User: A phenylalanine sits among glutamates on a helix of adenosylcobinamide kinase from Bacilli, and this nanobody is modelled over it. Numbering is sequential along each chain, not by an antibody scheme.

Target: MQVIIGGAYNGKRKFVKEKLLNNSSTNIHFFEGEIPTSNMFSKEEIIVIGNFEKIILQNVHLEEEFIAEEVFHLIKKLNQQAQVICICTDIGRGVVPLLKEERKLRDTCGRLYQKLFSESESVIRVWYGIPQILKGEVL

Starting binder: QLQLVESGGGLVQAGGSLRLSCTASGSTTAMGWFRQGPGKEREFVASIRVDDGDTYYVDSVKGRFTISRDNAKNTLYLQMNSLKSEDTAVYYCAALYFRDGTLRSHWGKGTRVTVSS

Predicted starting complex, target first:
């Protein structure tokens, strides 16, 4: 499993698309704010999942660890079937949010990202299109 | 649309036992129990993952409460033993489930548990 992290509009998706075009003729599936539930994927396929904040925001009233653990488990299960790339938006930077729901979103994303980073073979930060390897190898 | 129907609440003496039930109308990926005591925020009690049966508990109920699920009936249980007055609360069933590829959550209406001394 691989993770691409960076702030909003830092070129994370462009970086992933360019690397995948260079890498093969494999089937590539992009999902934003959703986790696919199909069991039709194979290990030859690449699944790119982004916009975890949307997934979490719909459930922000639940306990943060409960949400983070379940989302992480679903990603791990999917990664047993296919090659998973997670695009993570770093929302923990800047001013601390005043609204309770925004603070819960930030905290839940943080818990999820820690789990994803620990499980992943590769973590790449993208800052304005410039990749920085935090863990493992380049895509 | 997911529906959750809770039952099993009631009045019980301290040291006693109750079993809560929650039946889901469809498939879920995880289910849990939450509670809200008088004048308190809603708090996590226990959860279970549907596909592997892995469980989580808040420390205050470990060893006293057991969460379980009957997959064939889509029914969540909470066996509550050695009840204390601080366990008095409205107990809510909650579930995570997929709809149209999106992870969703739903709450039950709650069932009241009162533990008398």
């Amino acid at each position: 499993m691989q993770v691409i992290i960076g702030g909003a509009y830092n070129g994370k998706r462009k970086f992933v698309k360019e690397k995948l075009l260079n890498n093969s003729s494999t089937n590539i599936h992009f999902f934003e704010g959703e986790i696919p539930t199909s069991n039709m994927f194979s290990k030859e396929e690449i699944i790119v999942i982004g916009n975890f904040e949307k997934i979490i925001l719909q459930n922000v009233h639940l306990e943060e660890e409960f949400i983070a653990e379940e989302v992480f488990h679903l990603i791990k299960k999917l990664n047993q079937q296919a090659q998973v790339i997670c695009i993570c938006t770093d929302i923990g930077r800047g001013v601390v949010p005043l609204l309770k729901e925004e603070r819960k979103l930030r905290d839940t994303c943080g818990r999820l990202y820690q789990k994803l980073f620990s499980e992943s073979e590769s973590v790449i930060r993208v800052w304005y299109g410039i990749p920085q390897i935090l863990k493992g190898e380049v895509l | 649309q997911l529906q959750l129907v809770e039952s099993g609440g009631g009045l019980v003496q301290a040291g006693g036992s109750l079993r809560l039930s929650c039946t889901a109308s469809g498939s879920t990926t995880a289910m849990g129990w939450f509670r809200q005591g008088p004048g308190k925020e809603r708090e996590f009690v226990a959860s279970i993952r549907v596909d592997d049966g892995d469980t989580y508990y808040v420390d205050s109920v470990k060893g006293r409460f057991t969460i379980s699920r009957d997959n064939a009936k889509n029914t969540l249980y909470l066996q509550m033993n050695s009840l204390k007055s601080e366990d008095t609360a409205v107990y809510y069933c909650a579930a995570l489930y997929f709809r149209d590829g999106t992870l969703r959550s739903h709450w039950g209406k709650g069932t009241r548990v009162t533990v008398s001394s």

What surrounds that ring?

Model: It is the target's Phe66, with Leu62 on one side and Glu69, Glu70, His73 and Lys77 further along its helix. The binder's CDR3 loop also reaches the target's Asn59 and a loop running from Glu34 to Thr37. All structures and outcomes here are computed predictions, not measurements.

User: The first step is Leu103His. This CDR3 leucine rests against the target's Ile55 and Leu74, and its backbone hydrogen-bonds to Asn59. Is the change predicted to help or hurt?

Model: Hurt, badly. No reliable bound arrangement emerges. A polar ring probably suits that greasy patch poorly, so the leucine stays.

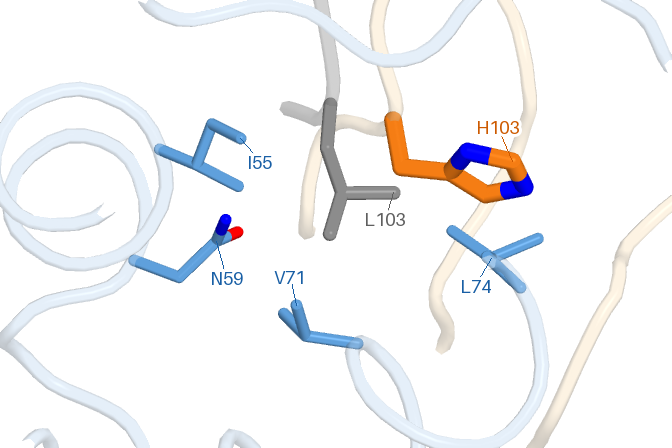
Leu103His, with the old side chain gray, the new one orange, and the target's Ile55, Asn59, Val71 and Leu74 blue. Throughout, dashed lines are the polar contacts of just the one model drawn; the description keeps to bonds found in a majority of the models.

User: Take Arg49Glu with Ser105Tyr. Arg49 forms salt bridges with the target's Glu69 and Glu70 and hydrogen-bonds to His73. Ser105 hydrogen-bonds to Asn59 and His61 and touches Leu62. Would you expect weaker or stronger binding?

Model: Far weaker, most likely, with no trustworthy placement of the binder. Glutamate would face like charges and tyrosine may be too bulky, but this step cannot separate them.

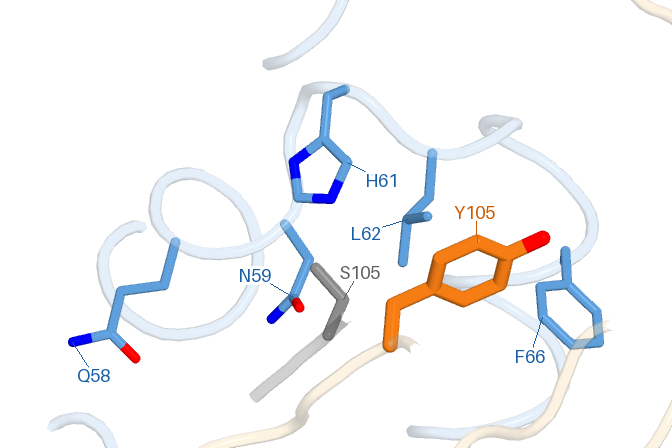
Ser105Tyr beside the target's Asn59, His61 and Leu62.

User: Choose a label for Ser47Glu with Asp51Ser: beneficial, detrimental or neutral. Ser47 lies against the target's Phe66, while Asp51 hydrogen-bonds to His73 and pairs with Lys77.

Model: Strongly detrimental, in a prediction too uncertain to show contacts. Burying a charge against Phe66 could be responsible, as could removing the partner of Lys77.

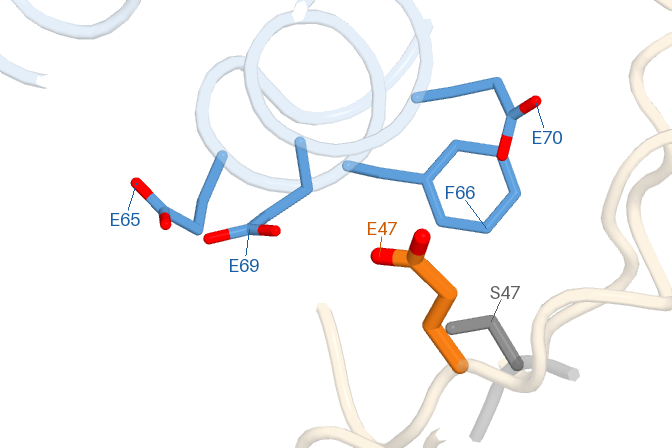
Ser47Glu near the target's Glu65, Phe66, Glu69 and Glu70.

User: Tell me plainly whether Arg49Tyr, replacing the arginine that bridges the target's Glu69 and Glu70, helps or harms predicted binding.

Model: Harms, greatly. The binder finds no convincing position. Tyrosine is large and can hydrogen-bond, so the missing positive charge is the likely trouble.

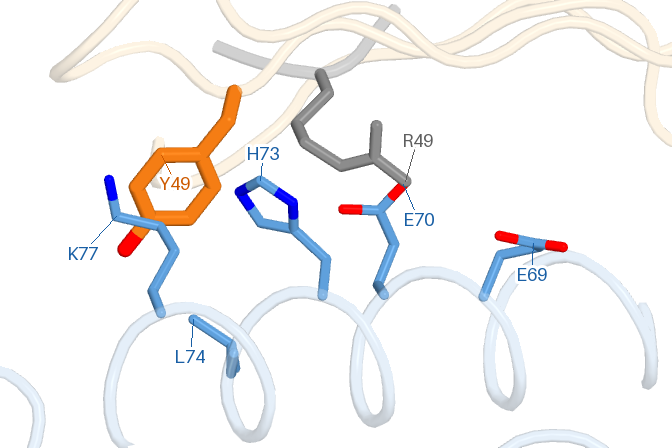
Arg49Tyr facing the target's Glu69, Glu70 and His73.

User: Now Ser47Glu, at the target's Phe66, comes with Tyr56Phe. Tyr56 touches and hydrogen-bonds to the target's Glu69. Does the pair help or hurt?

Model: Hurts, by the prediction, and the complex is unresolved. Phenylalanine lacks the bonding hydroxyl, and glutamate adds charge near an acidic helix; either may matter. The start remains the best design so far.

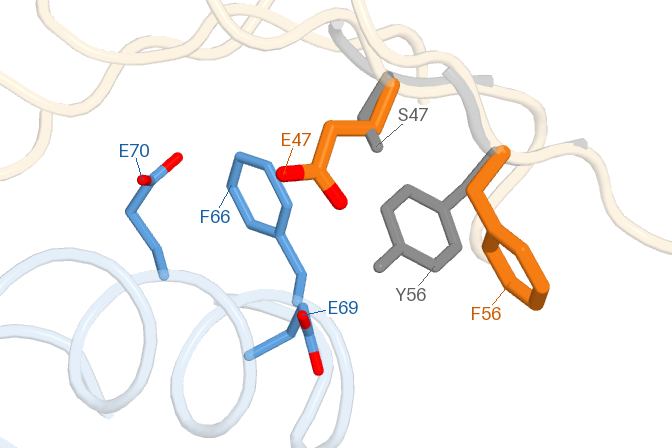
Ser47Glu and Tyr56Phe with the target's Phe66, Glu69 and Glu70.

User: Gly101 makes a backbone-to-backbone hydrogen bond with the target's Ile35. Would Gly101Asn be expected to bind more weakly or more strongly?

Model: More strongly, most likely. Asn101 keeps that bond, nestles against the target's Glu34, Ile35 and Pro36, and hydrogen-bonds to the backbone of Thr37. Elsewhere, the binder's Thr29 settles against Glu70 while its Tyr56 eases off Glu69. The gain plausibly comes from a side chain engaging a loop that glycine holds only by its backbone. This change carries forward.

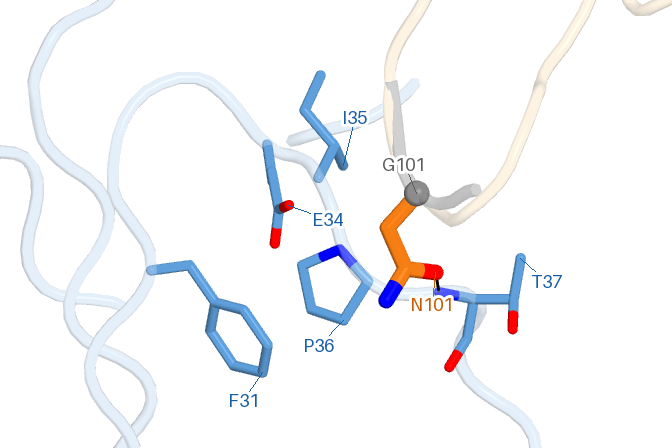
Gly101Asn against the target's Glu34, Ile35, Pro36 and Thr37.

User: Its neighbor Thr102 only grazes the target's Glu34 and Gln58. Is Thr102Ala beneficial, detrimental or neutral?

Model: Neutral, as modelled. Ala102 has no lasting contact, and the binder's Thr29 no longer leans on the target's Glu70. Threonine apparently contributes little at 102, but alanine offers no advantage and is not kept.

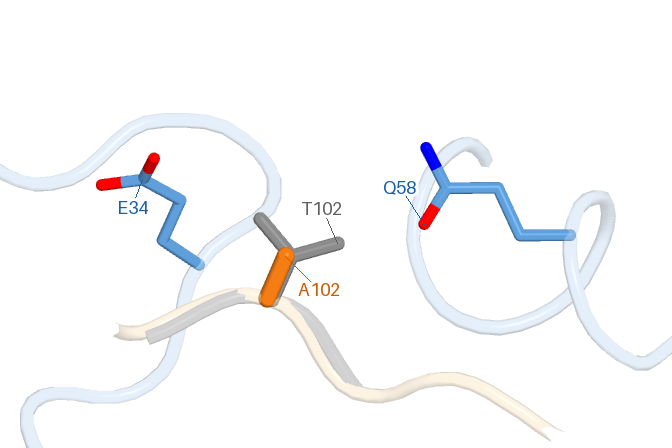
Thr102Ala near the target's Glu34 and Gln58.

User: Asp52, in CDR2, just brushes the target's His73. Plainly, does Asp52Pro help or harm predicted binding?

Model: Harms, severely, leaving no dependable complex. So faint a contact does not explain that. Proline restricts the backbone and may distort the loop carrying the binder's Asp51.

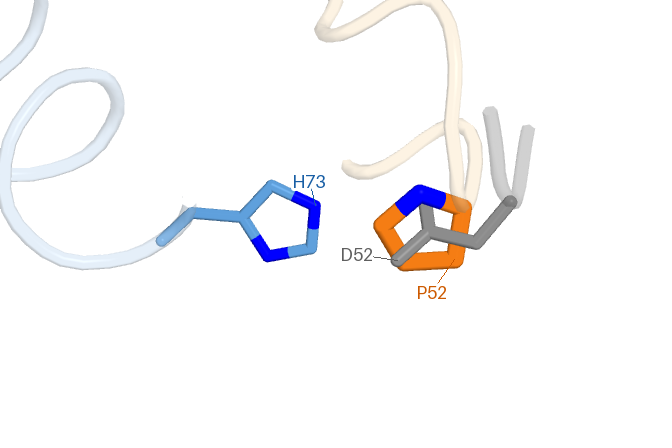
Asp52Pro beside the target's His73.

User: Next come Asp51Ala and Asn101Gln together. Asp51 holds the target's His73 and Lys77, and Asn101 lies along Glu34 to Thr37. Help or hurt?

Model: Hurt, by a large predicted margin, with the binder's position uncertain. Alanine cannot form the salt bridge, and glutamine may overshoot the loop. The blame cannot be divided.

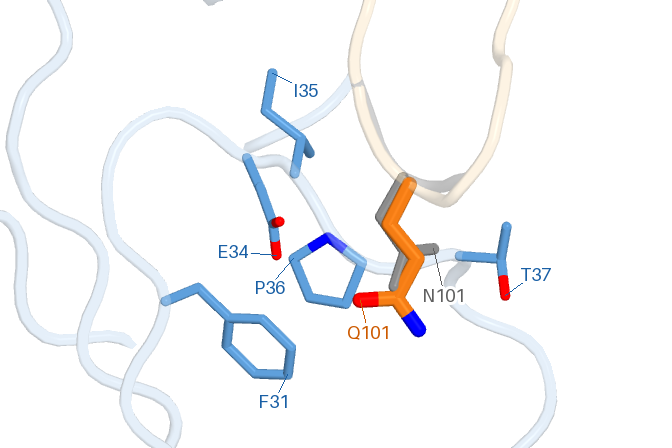
Asn101Gln with the target's Phe31 and Glu34 to Thr37.

User: Ala30 sits against the target's Phe66 and Glu70. Would Ala30His bind more weakly or more strongly than the best design so far?

Model: Much more weakly, the prediction says. His30 keeps those contacts and even hydrogen-bonds to Glu70, but the binder's Thr29 and Leu103 lose their snug fit against the target's Glu70 and Leu74, respectively. The larger ring may wedge the surfaces apart.

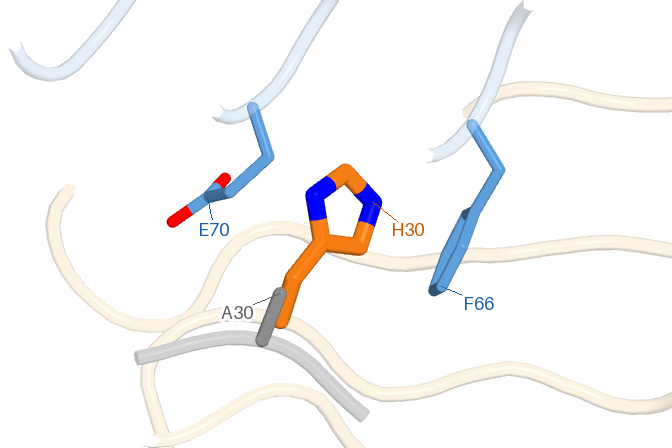
Ala30His against the target's Phe66 and Glu70.

User: Back to Thr102, with its glancing approach to the target's Glu34 and Gln58. Which label fits Thr102Ser: beneficial, detrimental or neutral?

Model: Beneficial, as computed. Ser102 hydrogen-bonds to Gln58. Since alanine makes no real difference, shedding the methyl group seems insufficient; more likely, the unbranched serine can aim its hydroxyl better. Ser102 joins Asn101 in the best design so far.

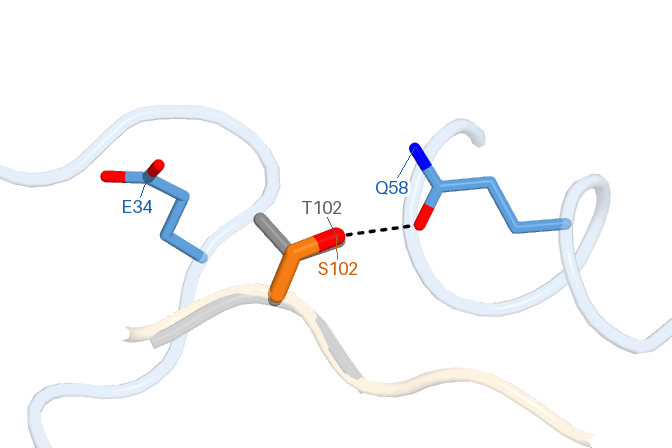
Thr102Ser near the target's Glu34 and Gln58.

User: Ser105 now hydrogen-bonds to the target's Asn59 through backbone and side chain, and touches Leu62. Tell me whether Ser105Tyr alone helps or harms.

Model: It harms predicted binding greatly, and no credible arrangement remains. Here tyrosine is damaging without any change at the binder's Arg49, probably because its ring does not fit.

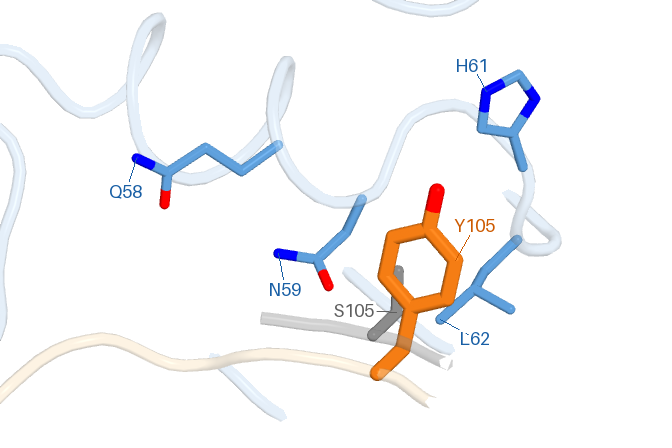
Ser105Tyr among the target's Gln58, Asn59, His61 and Leu62.

User: And does Ser105Asn, at that same contact with the target's Asn59 and Leu62, help or hurt?

Model: Hurts, heavily, in the prediction. Asn105 keeps the bonds to Asn59 and adds one to the target's Gln58 backbone, but leaves Leu62. The binder also loses the Asn101 bond to Thr37, the Ser102 bond to Gln58 and the Leu103 contact with Leu74. The new bond seems to come at the cost of shifting CDR3, so the change is dropped.

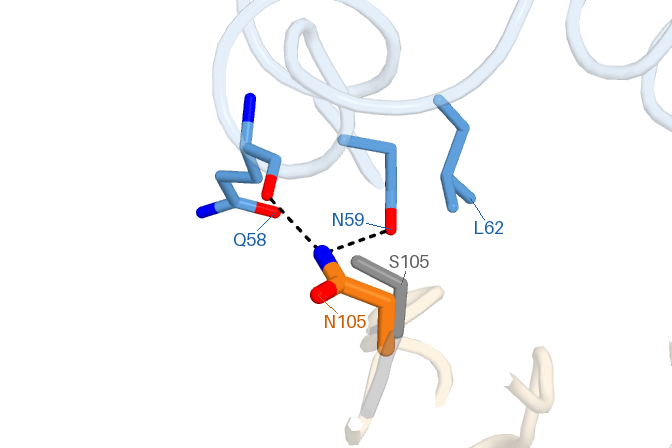
Ser105Asn with the target's Gln58, Asn59 and Leu62.

User: Suppose Ser105Asn, replacing that serine by the target's Asn59, comes with Asp100Gly. Asp100 hardly reaches the target's Thr37. Is expected binding weaker or stronger than for the best design so far?

Model: Stronger, most likely. Asn105 bonds to Gln58 and Asn59 as before, and now also rests on Leu62. The binder's Ser102 still loses its bond to Gln58, but Asn101 and Leu103 keep their contacts. Gly100 itself scarcely meets Thr37, yet it is the only difference from the previous step. Added flexibility or the loss of a charge may let the loop accommodate asparagine. Asp100Gly alone is untested, and both changes carry forward.

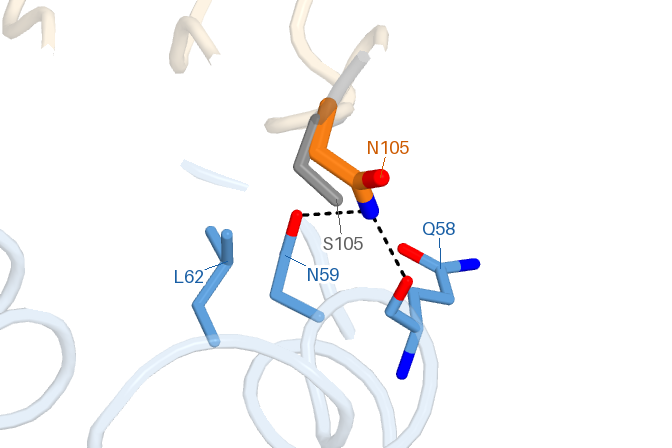
Ser105Asn beside the target's Gln58, Asn59 and Leu62.

User: Thr29, in CDR1, hydrogen-bonds to the target's Glu70. Is Thr29Lys beneficial, detrimental or neutral?

Model: Highly detrimental, as modelled. Lys29 holds nothing steadily, although the binder's Trp107 gains contact with the target's His61. Lysine looks attractive near a glutamate, but the short threonine probably places its hydroxyl where a long, mobile chain cannot settle.

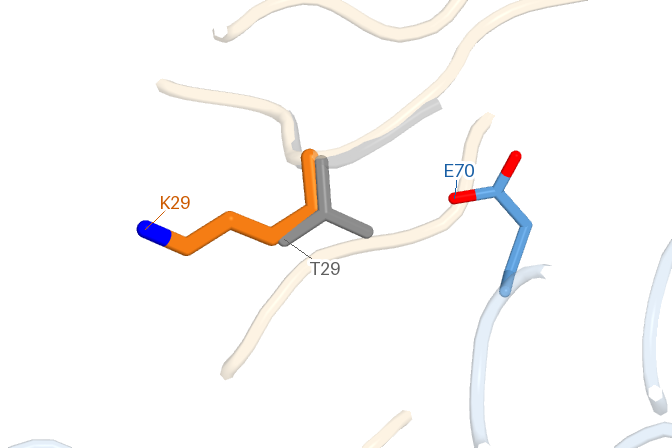
Thr29Lys near the target's Glu70.

User: Consider Asn101Ile with Arg104Tyr. Asn101 hugs the target's loop, bonding to Ile35 and Thr37, while Arg104 skims Gln58 and Asn59. Does the pair help or harm predicted binding?

Model: Harms, by a lot. Ile101 keeps the backbone bond to Ile35 and touches the target's Phe31, Glu34 and Pro36, but the Thr37 bonds vanish. Tyr104 only skims Asn59; the binder's Asn105 presses against that residue, and Leu103 loses its backbone bond to it. The lost hydrogen bonds are a plausible cause, though neither change is isolated.

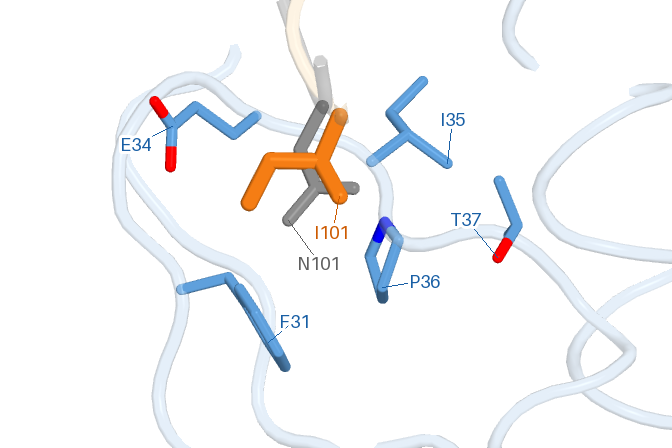
Asn101Ile with the target's Phe31 and Glu34 to Thr37.

User: What about Arg49His with Leu96Ser? Arg49 engages the target's Glu69, Glu70 and His73, and Leu96 sits among Asn59, Leu62, Phe66 and Glu70. Help or hurt?

Model: Hurt, sharply, with no reliable complex predicted. Histidine is shorter than arginine and mostly uncharged, and serine would leave a gap by Phe66. Either could account for it.

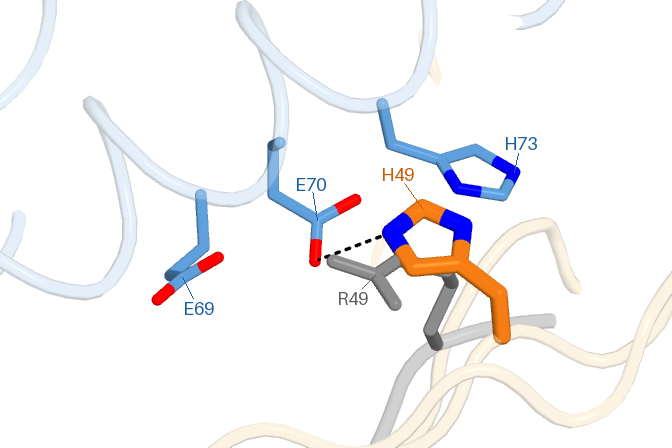
Arg49His facing the target's Glu69, Glu70 and His73.

User: Which design is best overall?

Model: The one carrying Asp100Gly, Gly101Asn, Thr102Ser and Ser105Asn. Its predicted binding is far better than the start's, and its interface is modelled with confidence.

Final binder: QLQLVESGGGLVQAGGSLRLSCTASGSTTAMGWFRQGPGKEREFVASIRVDDGDTYYVDSVKGRFTISRDNAKNTLYLQMNSLKSEDTAVYYCAALYFRGNSLRNHWGKGTRVTVSS

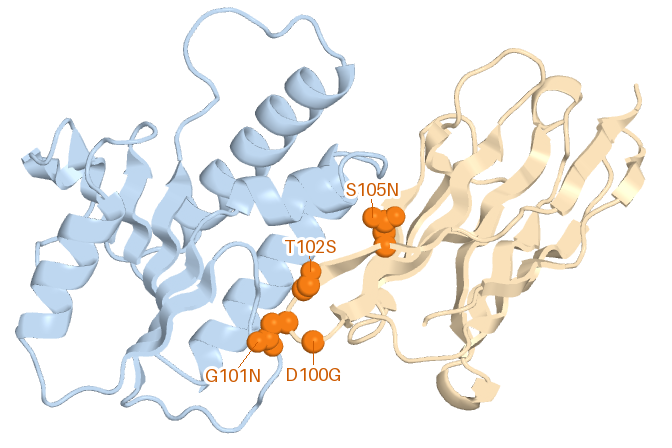
The whole final complex, with the target pale blue, the binder pale orange, and side chains that differ from the start as orange spheres.

User: So what does this target want from a binder?

Model: Along the target's charged helix, the predictions favor matched partners: arginine at binder position 49 for Glu69 and Glu70, threonine at 29 for Glu70, and probably aspartate at 51 for His73 and Lys77. Over the target's Phe66 they favor a small residue at 30, and apparently serine at 47 and leucine at 96, though 47, 51 and 96 are changed only in pairs. Leucine at 103 covers the target's Ile55 and Leu74.

In CDR3 they favor compact polar side chains: asparagine at 101 for the target's Glu34 to Thr37 loop, serine at 102, and asparagine at 105 for the target's Gln58 and Asn59, provided glycine occupies 100. They disfavor bulky rings at 30 and 105, histidine at 103, lysine at 29, proline at 52 and loss of the positive charge at 49. An added hydrogen bond tends to be favored only when the surrounding fit largely survives.